The target is the bromodomain of Abo2, an ATPase from the fission yeast Schizosaccharomyces pombe: KIKNKIQVKLSSILEMLRSRYKKFKKPIIDLNDIYIDESNERVVKGKSKDNFEYFLSGNTVTRKKDNACFKMMNFEEIERRLWSGRYCTPKEFLRDIKMIKQDAILSGDVNLKHKAKEMFAHAELNVDEL
The starting binder is a nanobody, numbered here straight along its chain: QVQLVESGGGLVQAGGSLTLSCVASGRTFSLYNMGWFRQAPGKEREFVAAINWDDGITNYADSVKGRFTISRDDAKNTVYLQMNSLKPEETAVYYCAAVDILDPAYLDDPDNYWGQGTQVTVSS

A model of the two together, with the target as the first chain:
């Protein structure tokens, strides 16, 4: 069926991306290394590897230094969306991949920015070939 | 890759209206923030209006708020700029842009796409 065919093709693309760009398996802002003080109701201070402080308010992750807003998209979340049937078109898949690129650019890490630009270009190329 | 072609420029009298169009080619048009910028002779390029790719929120330069409206039609890969109550100082070449980040610090990124521009001339 059409949706199963799209899921298989997008899954193949995602596997290629995951194997080549392992840094994007999880969000580029690593909140798992952070001790979250529950008494801090609407604000989460993070001690991420980049030593910046972050606010977590609902689903928004915002860097205190410059108020940069991160989507926190990653390959694990894209895989969950893919198998739950959220992608009806290849453009919807690319939209989520682009969020990874945007977060990488906002991070200010030059190497991560370059990898994310390369990753997105490969995703575009493979989707164009569908 | 995205190519941008502006149209709709021309000569208009002060107080008049003009609609600019920007037609984009490329599979990922809906994945870019789209903006209009303008540059008058001897001046730096300045921001006019933008529309976000993900939530459709619009932003305008203070000088055009209430008179200009940006919109996008992703089905036609087209961005529009409706310009009302035009003033002579708005004479400029207007450029359409497709950018990842709508921030002056990121406008020189080589991955951003710019059109060739369309001339708008507002006579007094």
């Amino acid at each position: 069926k059409i949706k199963n065919k799209i899921q298989v093709k997008l899954s193949s693309i995602l596997e290629m991306l995951r194997s080549r760009y392992k840094k994007f398996k999880k969000p580029i802002i690593d909140l798992n290394d952070i001790y979250i003080d529950e008494s801090n109701e609407r604000v989460v201070k993070g001690k991420s590897k980049d030593n910046f402080e972050y606010f977590l308010s609902g689903n928004t992750v915002t860097r205190k230094k410059d108020n940069a807003c991160f989507k926190m998209m990653n390959f694990e979340e894209i895989e969950r969306r893919l198998w739950s049937g959220r992608y009806c078109t290849p453009k919807e898949f690319l939209r989520d991949i682009k969020m990874i690129k945007q977060d990488a650019i906002l991070s200010g890490d030059v190497n991560l920015k370059h990898k994310a630009k390369e990753m997105f270009a490969h995703a575009e190329l493979n989707v164009d070939e569908l | 890759q995205v190519q941008l072609v502006e149209s709709g420029g021309g000569l208009v009298q002060a107080g008049g209206s003009l609609t600019l169009s920007c037609v984009a080619s490329g599979r990922t048009f809906s994945l870019y923030n789209m903006g209009w910028f303008r540059q008058a002779p001897g001046k730096e390029r300045e921001f006019v209006a933008a529309i976000n790719w993900d939530d459709g929120i619009t932003n305008y330069a203070d000088s055009v708020k209430g008179r200009f409206t940006i919109s996008r039609d992703d089905a036609k890969n087209t961005v529009y700029l409706q310009m009302n109550s035009l003033k002579p100082e708005e004479t400029a070449v207007y450029y359409c842009a497709a950018v990842d980040i709508l921030d002056p610090a990121y406008l020189d990124d080589p991955d951003n796409y710019w059109g060739q521009g369309t001339q708008v001339t507002v006579s007094s």
The structures and the binding effects described below are all computed, not measured; they are plausible, but they remain predictions.

Q: I'm worried that swapping Y32L and D100Y together might wreck binding. Should I be?

A: Yes, binding is predicted to worsen by a wide margin, so the starting design stays the parent. Y32 sits in CDR1 and only grazes target K98. D100, in CDR3, does much more: it forms salt bridges with target K98 and K101, its backbone hydrogen-bonds to Q102, and it touches I105. The model finds no dependable placement for the mutant, so its new contacts can't be read. Trading an acid for a neutral ring probably costs the attraction to those lysines, though the two swaps aren't separated here.

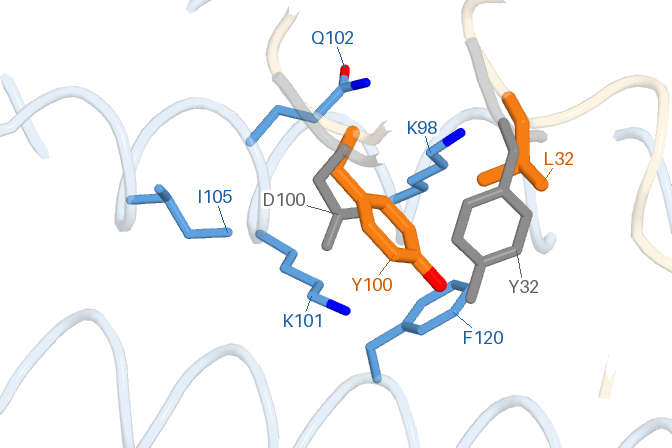
Close-up of Y32L and D100Y, with the old side chains in gray, the new ones in orange and target residues K98, K101, Q102, I105 and F120 in blue. Throughout, dashed lines are the polar contacts of just the one model drawn; only those that persist from model to model count as bonds in the text.

Q: Would W53Y, in CDR2, leave the binder holding the target any differently from the parent?

A: No, essentially no differently, as far as the prediction goes, and the parent is kept. W53 lies against target R95, K98, M99 and Q102 and hydrogen-bonds to Q102. Y53 covers less, touching only R95 and K98, but its side chain gains a hydrogen bond to the backbone of R95. Elsewhere, the binder's R27 loses its close contact with target D128. Tyrosine is also a large aromatic with a polar group, which may be why it stands in so evenly for tryptophan.

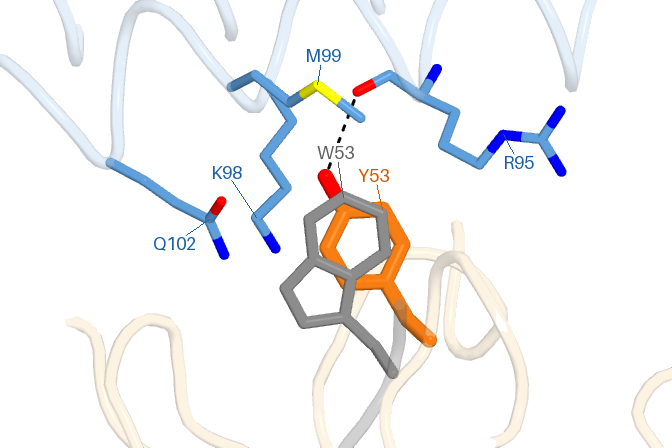
Close-up of W53Y with target residues R95, K98, M99 and Q102.

Q: Is D111F, in CDR3, tolerated without loss of affinity?

A: No, affinity is predicted to drop, and the parent stays as it was. D111 rests against target K117 and forms a salt bridge with it. The model can't place the F111 mutant with confidence, so what the new ring touches is unknown. Phenylalanine has no charge to offer a lysine, and losing that attraction is the likely cause. Since this is a single swap, the predicted loss belongs to position 111 alone.

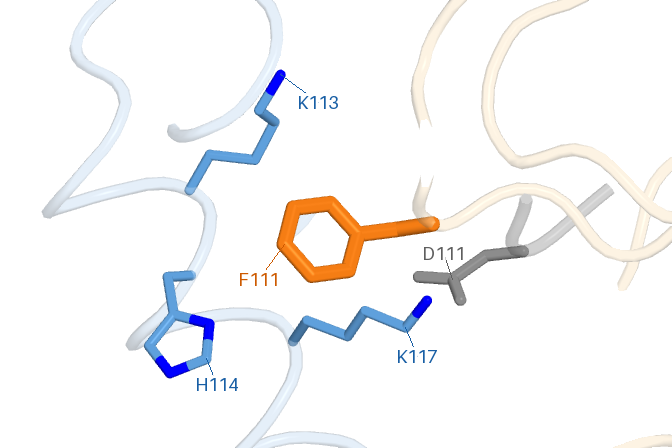
Close-up of D111F with target residues K113, H114 and K117.

Q: I'm worried that D54S in CDR2, made together with D100V in CDR3, might wreck binding. Should I be?

A: Yes, the predicted binding is far worse, and neither swap is kept. In the parent, D54 forms a salt bridge with target K71, and its backbone hydrogen-bonds to R95. D100 pairs with K98 and K101 as before. Serine and valine carry no charge, so the mutant gives up two acids that face target lysines, which probably explains much of the fall. The model settles on no reliable arrangement for it, and the share owed to each swap is unknown.

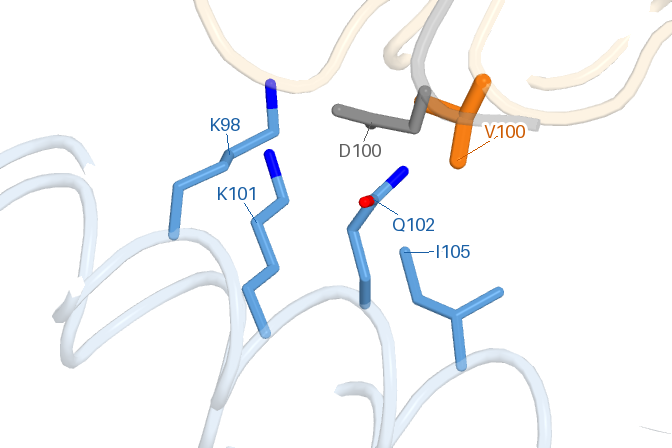
Close-up of D100V, laid onto the earlier design's pose, with target residues K98, K101, Q102 and I105.

Q: Would L31V and N33H, both in CDR1, leave the binder holding the target any differently from the parent?

A: Yes, more weakly, according to the prediction, so the parent is unchanged. L31 nestles against target L94, R95 and F120, while its backbone hydrogen-bonds to K98. N33 has no steady contact with the target. The mutant has no trustworthy modelled placement, so the contacts don't show why it falls behind. L31 is the residue with more to lose, but valine is greasy too, and the histidine could equally be at fault.

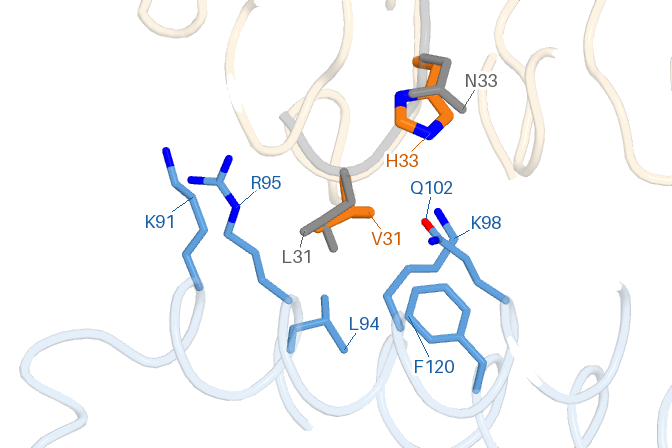
Close-up of L31V and N33H with target residues K91, L94, R95, K98, Q102 and F120.

Q: Is Y32W, in CDR1, tolerated without loss of affinity?

A: Yes, it is tolerated, with affinity predicted to be about unchanged, and the parent is kept. Y32 only grazes target K98, and W32 does the same. One aromatic replaces another at a spot that makes little contact, so a flat result is unsurprising.

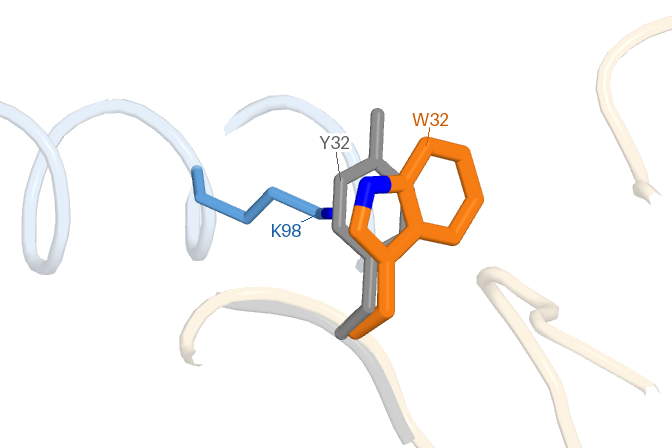
Close-up of Y32W with target residue K98.

Q: I'm worried that R27E in CDR1, paired with D111Y in CDR3, might wreck binding. Should I be?

A: Yes, binding is predicted to become far worse, and the parent stands. R27 touches target D128 and forms a salt bridge with it, while D111 does the same with K117. The mutant puts an acid where the target has an acid and removes an acid from in front of a lysine. Both changes work against charge pairing, the likeliest reason for the loss. The model gives no confident placement, and the two effects can't be told apart.

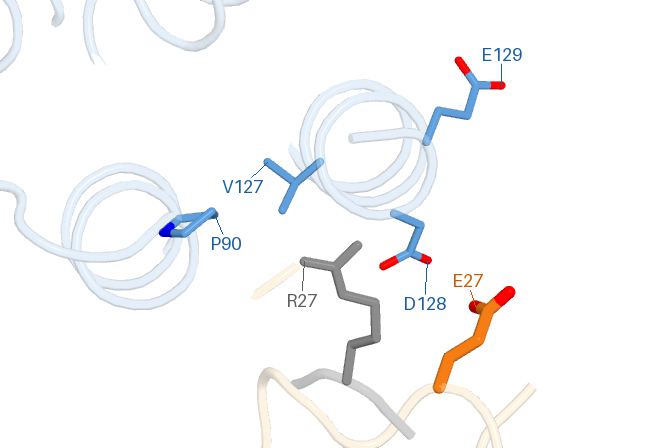
Close-up of R27E, laid onto the earlier design's pose, with target residues P90, V127, D128 and E129.

Q: Would S30Y, in CDR1, leave the binder holding the target any differently from the parent?

A: Yes, more strongly, by prediction, and Y30 is carried forward in a new parent. S30 has no steady contact with the target, whereas Y30 lies against target K91 and R95. D111 loses its close contact with K117 in the same model, but that doesn't cancel the predicted gain. The larger side chain probably helps by covering surface that serine leaves bare. As the only swap made, S30Y earns the credit.

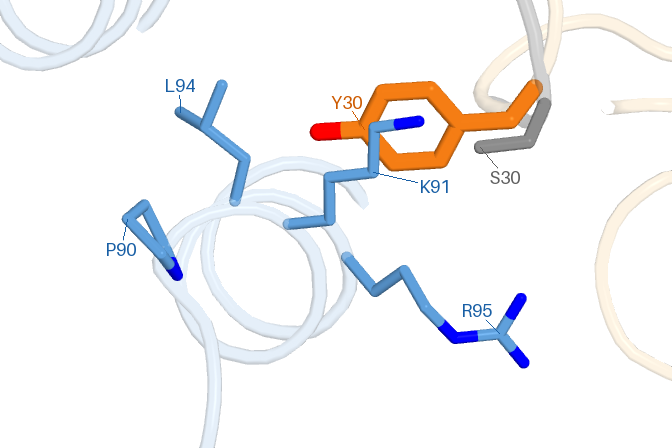
Close-up of S30Y with target residues P90, K91, L94 and R95.

Q: Is the pair R27P and Y30F, both in CDR1, tolerated without loss of affinity?

A: No, affinity is predicted to fall, and the parent keeps R27 and Y30. The contacts barely move: residue 27 grazes target D128 before and after, and residue 30 still lies against K91 and R95. P27 can't offer D128 a positive charge, which may matter. F30 lacks tyrosine's hydroxyl, but nothing in the contacts shows that this counts, and the pair leaves the blame unassigned.

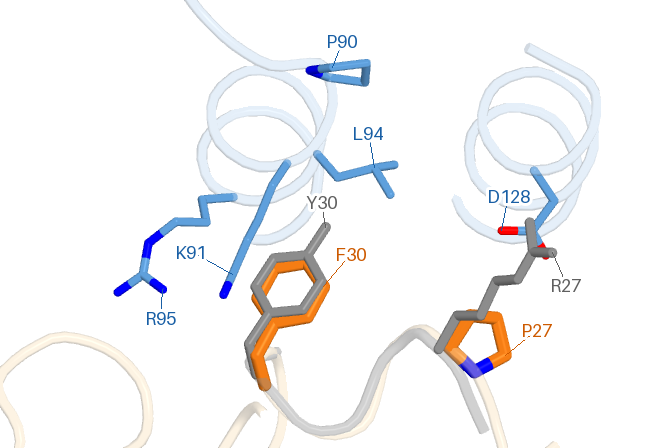
Close-up of R27P and Y30F with target residues P90, K91, L94, R95 and D128.

Q: I'm worried that I101T and D109K, both in CDR3, might wreck binding. Should I be?

A: Yes, the mutant is predicted to bind far worse, and the parent is retained. I101 sits against target Q102, I105 and L106, and D109 forms salt bridges with K113 and K117. K109 would face those two lysines with a like charge, so repulsion is a reasonable suspect. T101 is also smaller and more polar than isoleucine, and the pair can't show which swap matters more. No reliable placement emerges from the model.

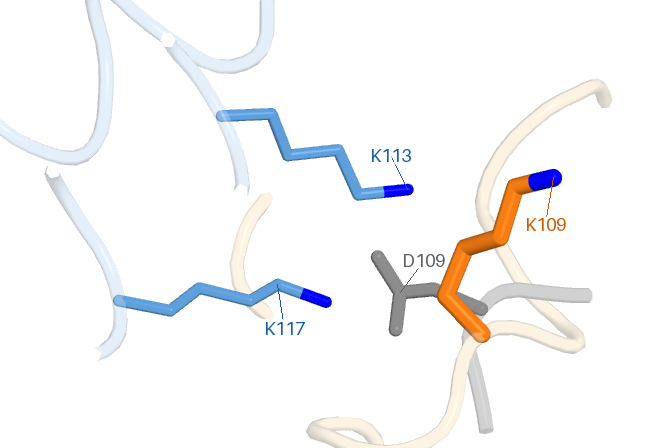
Close-up of D109K, laid onto the earlier design's pose, with target residues K113 and K117.

Q: Would L31Y, in CDR1, leave the binder holding the target any differently from the parent?

A: Yes, more weakly, the prediction says, so L31 stays in the parent. L31 touches target L94, R95, K98 and F120, and its backbone hydrogen-bonds to K98. Y31 keeps that bond and the contacts with L94 and R95, and adds K91, but no longer rests against F120. T28 also lets go of E124, while W53, D100 and D111 each pick up a contact. With gains and losses this mixed, the contacts don't explain the result.

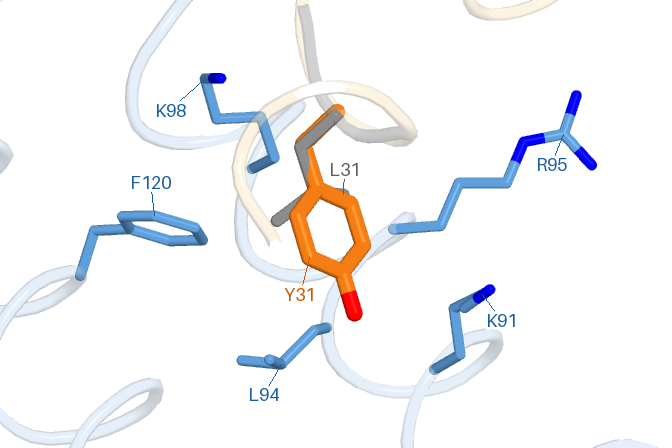
Close-up of L31Y with target residues K91, L94, R95, K98 and F120.

Q: Is the pair R27I and Y32G, both in CDR1, tolerated without loss of affinity?

A: No, a large loss of affinity is predicted, and the parent is unchanged. R27 grazes target D128, and Y32 grazes K98. Those are light contacts for so large a drop, and the model offers no dependable placement of the mutant to fill the gap. I27 does remove a positive charge near an acid, which may contribute, but G32 also strips away a whole side chain, and the pair can't divide the effect.

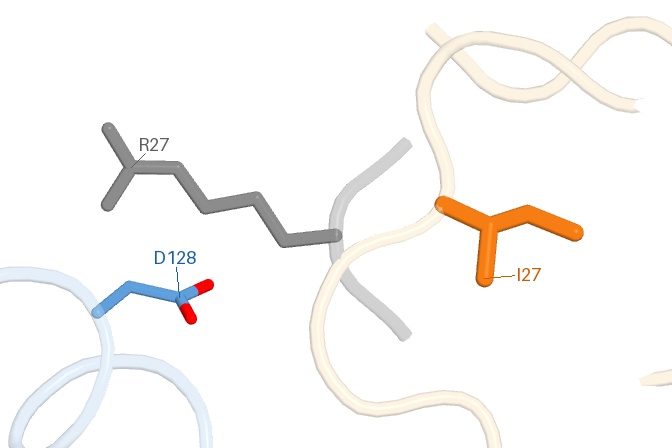
Close-up of R27I with target residue D128.

Q: I'm worried that L31N in CDR1, together with Y106R in CDR3, might wreck binding. Should I be?

A: Yes, binding is predicted to be far worse, and the parent holds. N31 keeps the backbone hydrogen bond to target K98 and the contact with F120, and gains a hydrogen bond to E124, but it leaves L94 and R95. R106 merely grazes I105 and L106, where Y106 rests firmly. W53 and D54 each lose a hydrogen bond, to Q102 and R95 respectively, while D100 and D111 gain contacts. A charged arginine probably suits greasy I105 and L106 less than an aromatic ring does, though neither swap can be blamed alone.

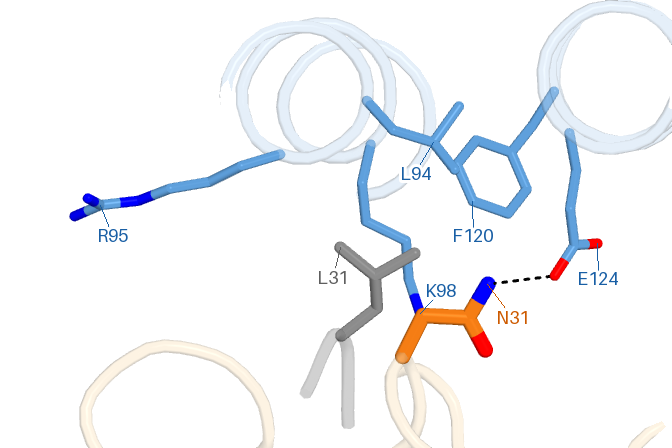
Close-up of L31N with target residues L94, R95, K98, F120 and E124.

Q: Would W53Y in CDR2, combined with L102F in CDR3, leave the binder holding the target any differently from the parent?

A: Yes, much more strongly, by prediction, and both Y53 and F102 are carried forward. W53 touches target R95, K98 and M99 and hydrogen-bonds to Q102. Y53 touches R95, K98 and Q102, its side chain hydrogen-bonds to the backbone of R95 and M99, and its own backbone bonds to R95. Nearby, N33 gains a hydrogen bond to Q102, D54 touches M99 and D55 forms a salt bridge with K71, while T28 loses E124. These added polar links probably help. Yet W53Y alone made no predicted difference in the starting design, which lacked Y30, and residue 102 has no steady target contact before or after. Whether F102, the newer parent or the combination matters most is open.

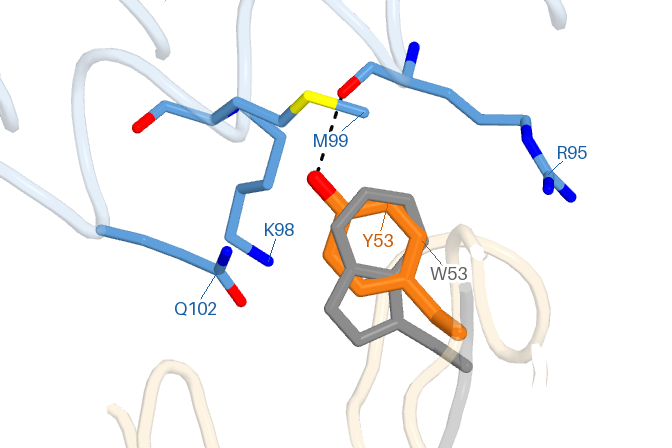
Close-up of W53Y with target residues R95, K98, M99 and Q102.

Q: Is the pair L31D in CDR1 and D111Y in CDR3 tolerated without loss of affinity?

A: No, affinity is predicted to fall steeply, and the parent is kept. L31 lies against target L94, R95 and F120, with its backbone bonded to K98, and D111 forms salt bridges with K101 and K117. Y111 gives up the charge that those lysines attract, a likely part of the loss. D31 also replaces a greasy side chain with an acid, and its share is unknown. The model doesn't place this mutant reliably.

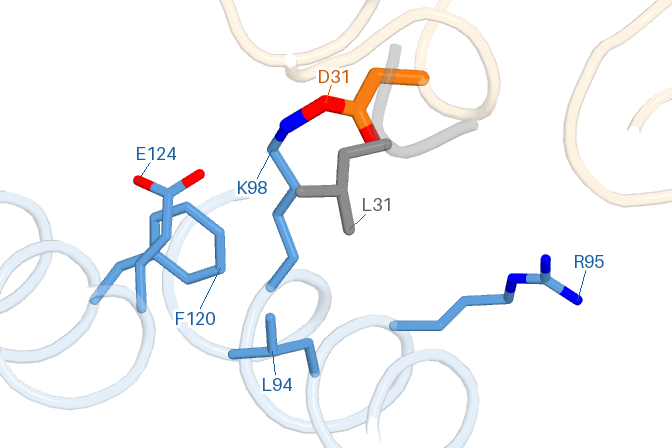
Close-up of L31D with target residues L94, R95, K98, F120 and E124.

Q: I'm worried that L31Y in CDR1, made with D103V in CDR3, might wreck binding. Should I be?

A: No, the pair is predicted to enhance it, and Y31 and V103 both join the parent. Y31 keeps L31's contacts with target L94, R95 and F120 and the backbone bond to K98, then adds contact and a hydrogen bond with E124. R27 also gains a salt bridge with E124, and T28 reaches K91. On the other side, V103 only grazes I105 and L106, where D103 rests against L106, and N33 and Y53 each lose a hydrogen bond. The new links to E124 are a likely contributor. Still, L31Y alone is predicted to weaken an earlier parent, so the gain may depend on V103 or on the swaps already in place.

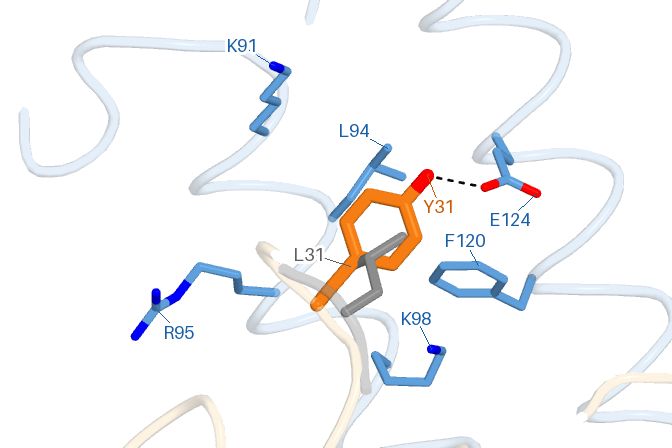
Close-up of L31Y with target residues K91, L94, R95, K98, F120 and E124.

Q: Which design comes out on top, and how does it differ from the start?

A: It is the mutant just described, which carries S30Y, L31Y, W53Y, L102F and D103V. It is predicted to bind far better than the starting nanobody, and its modelled interface is a confident one.
The full sequence of this design: QVQLVESGGGLVQAGGSLTLSCVASGRTFYYYNMGWFRQAPGKEREFVAAINYDDGITNYADSVKGRFTISRDDAKNTVYLQMNSLKPEETAVYYCAAVDIFVPAYLDDPDNYWGQGTQVTVSS

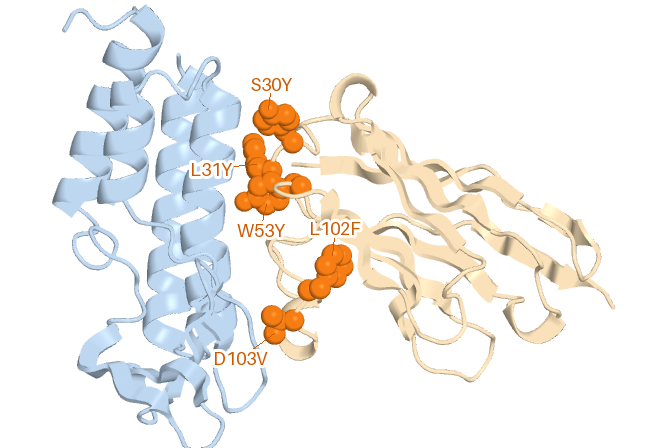
The whole final complex, with the target in pale blue, the binder in pale orange and the side chains that differ from the start as orange spheres.

Q: So what does this target want from a binder?

A: Above all, the predictions favor acids facing its lysines. In the final model, D54 and D55 pair with target K71, D100 with K98 and K101, D109 with K117, and D111 with K101 and K117. Position 111 has the clearest support, since D111F loses on its own. Swaps at 54, 100 and 109 also lose, but only in pairs, so keeping those acids is a sensible inference, not an isolated result.

The opposite charge suits the other end of the site, where R27 meets E124 and D128. Every swap tried at 27 loses, though always with a partner.

Aromatic side chains do well in between. Y30 is the best-supported gain, covering K91 and R95. At 53, tryptophan and tyrosine are predicted to serve equally well in the starting design, and tyrosine is part of the strongest later one. Position 31 depends on context: tyrosine loses alone, then wins alongside V103 in a later parent, while valine, asparagine and aspartate all appear in losing pairs. Position 32 accepts tryptophan, but leucine and glycine appear only in losing pairs.

In CDR3, I101 and Y106 meet the greasy patch of I105 and L106, and the predictions favor leaving them greasy and aromatic. The evidence against T101 and R106 comes from pairs as well. F102 and V103 both arrive in winning pairs, so their separate worth is untested.

What to avoid, then, is removing acids that face lysines, placing a positive charge among those lysines, or putting an acid opposite E124 and D128.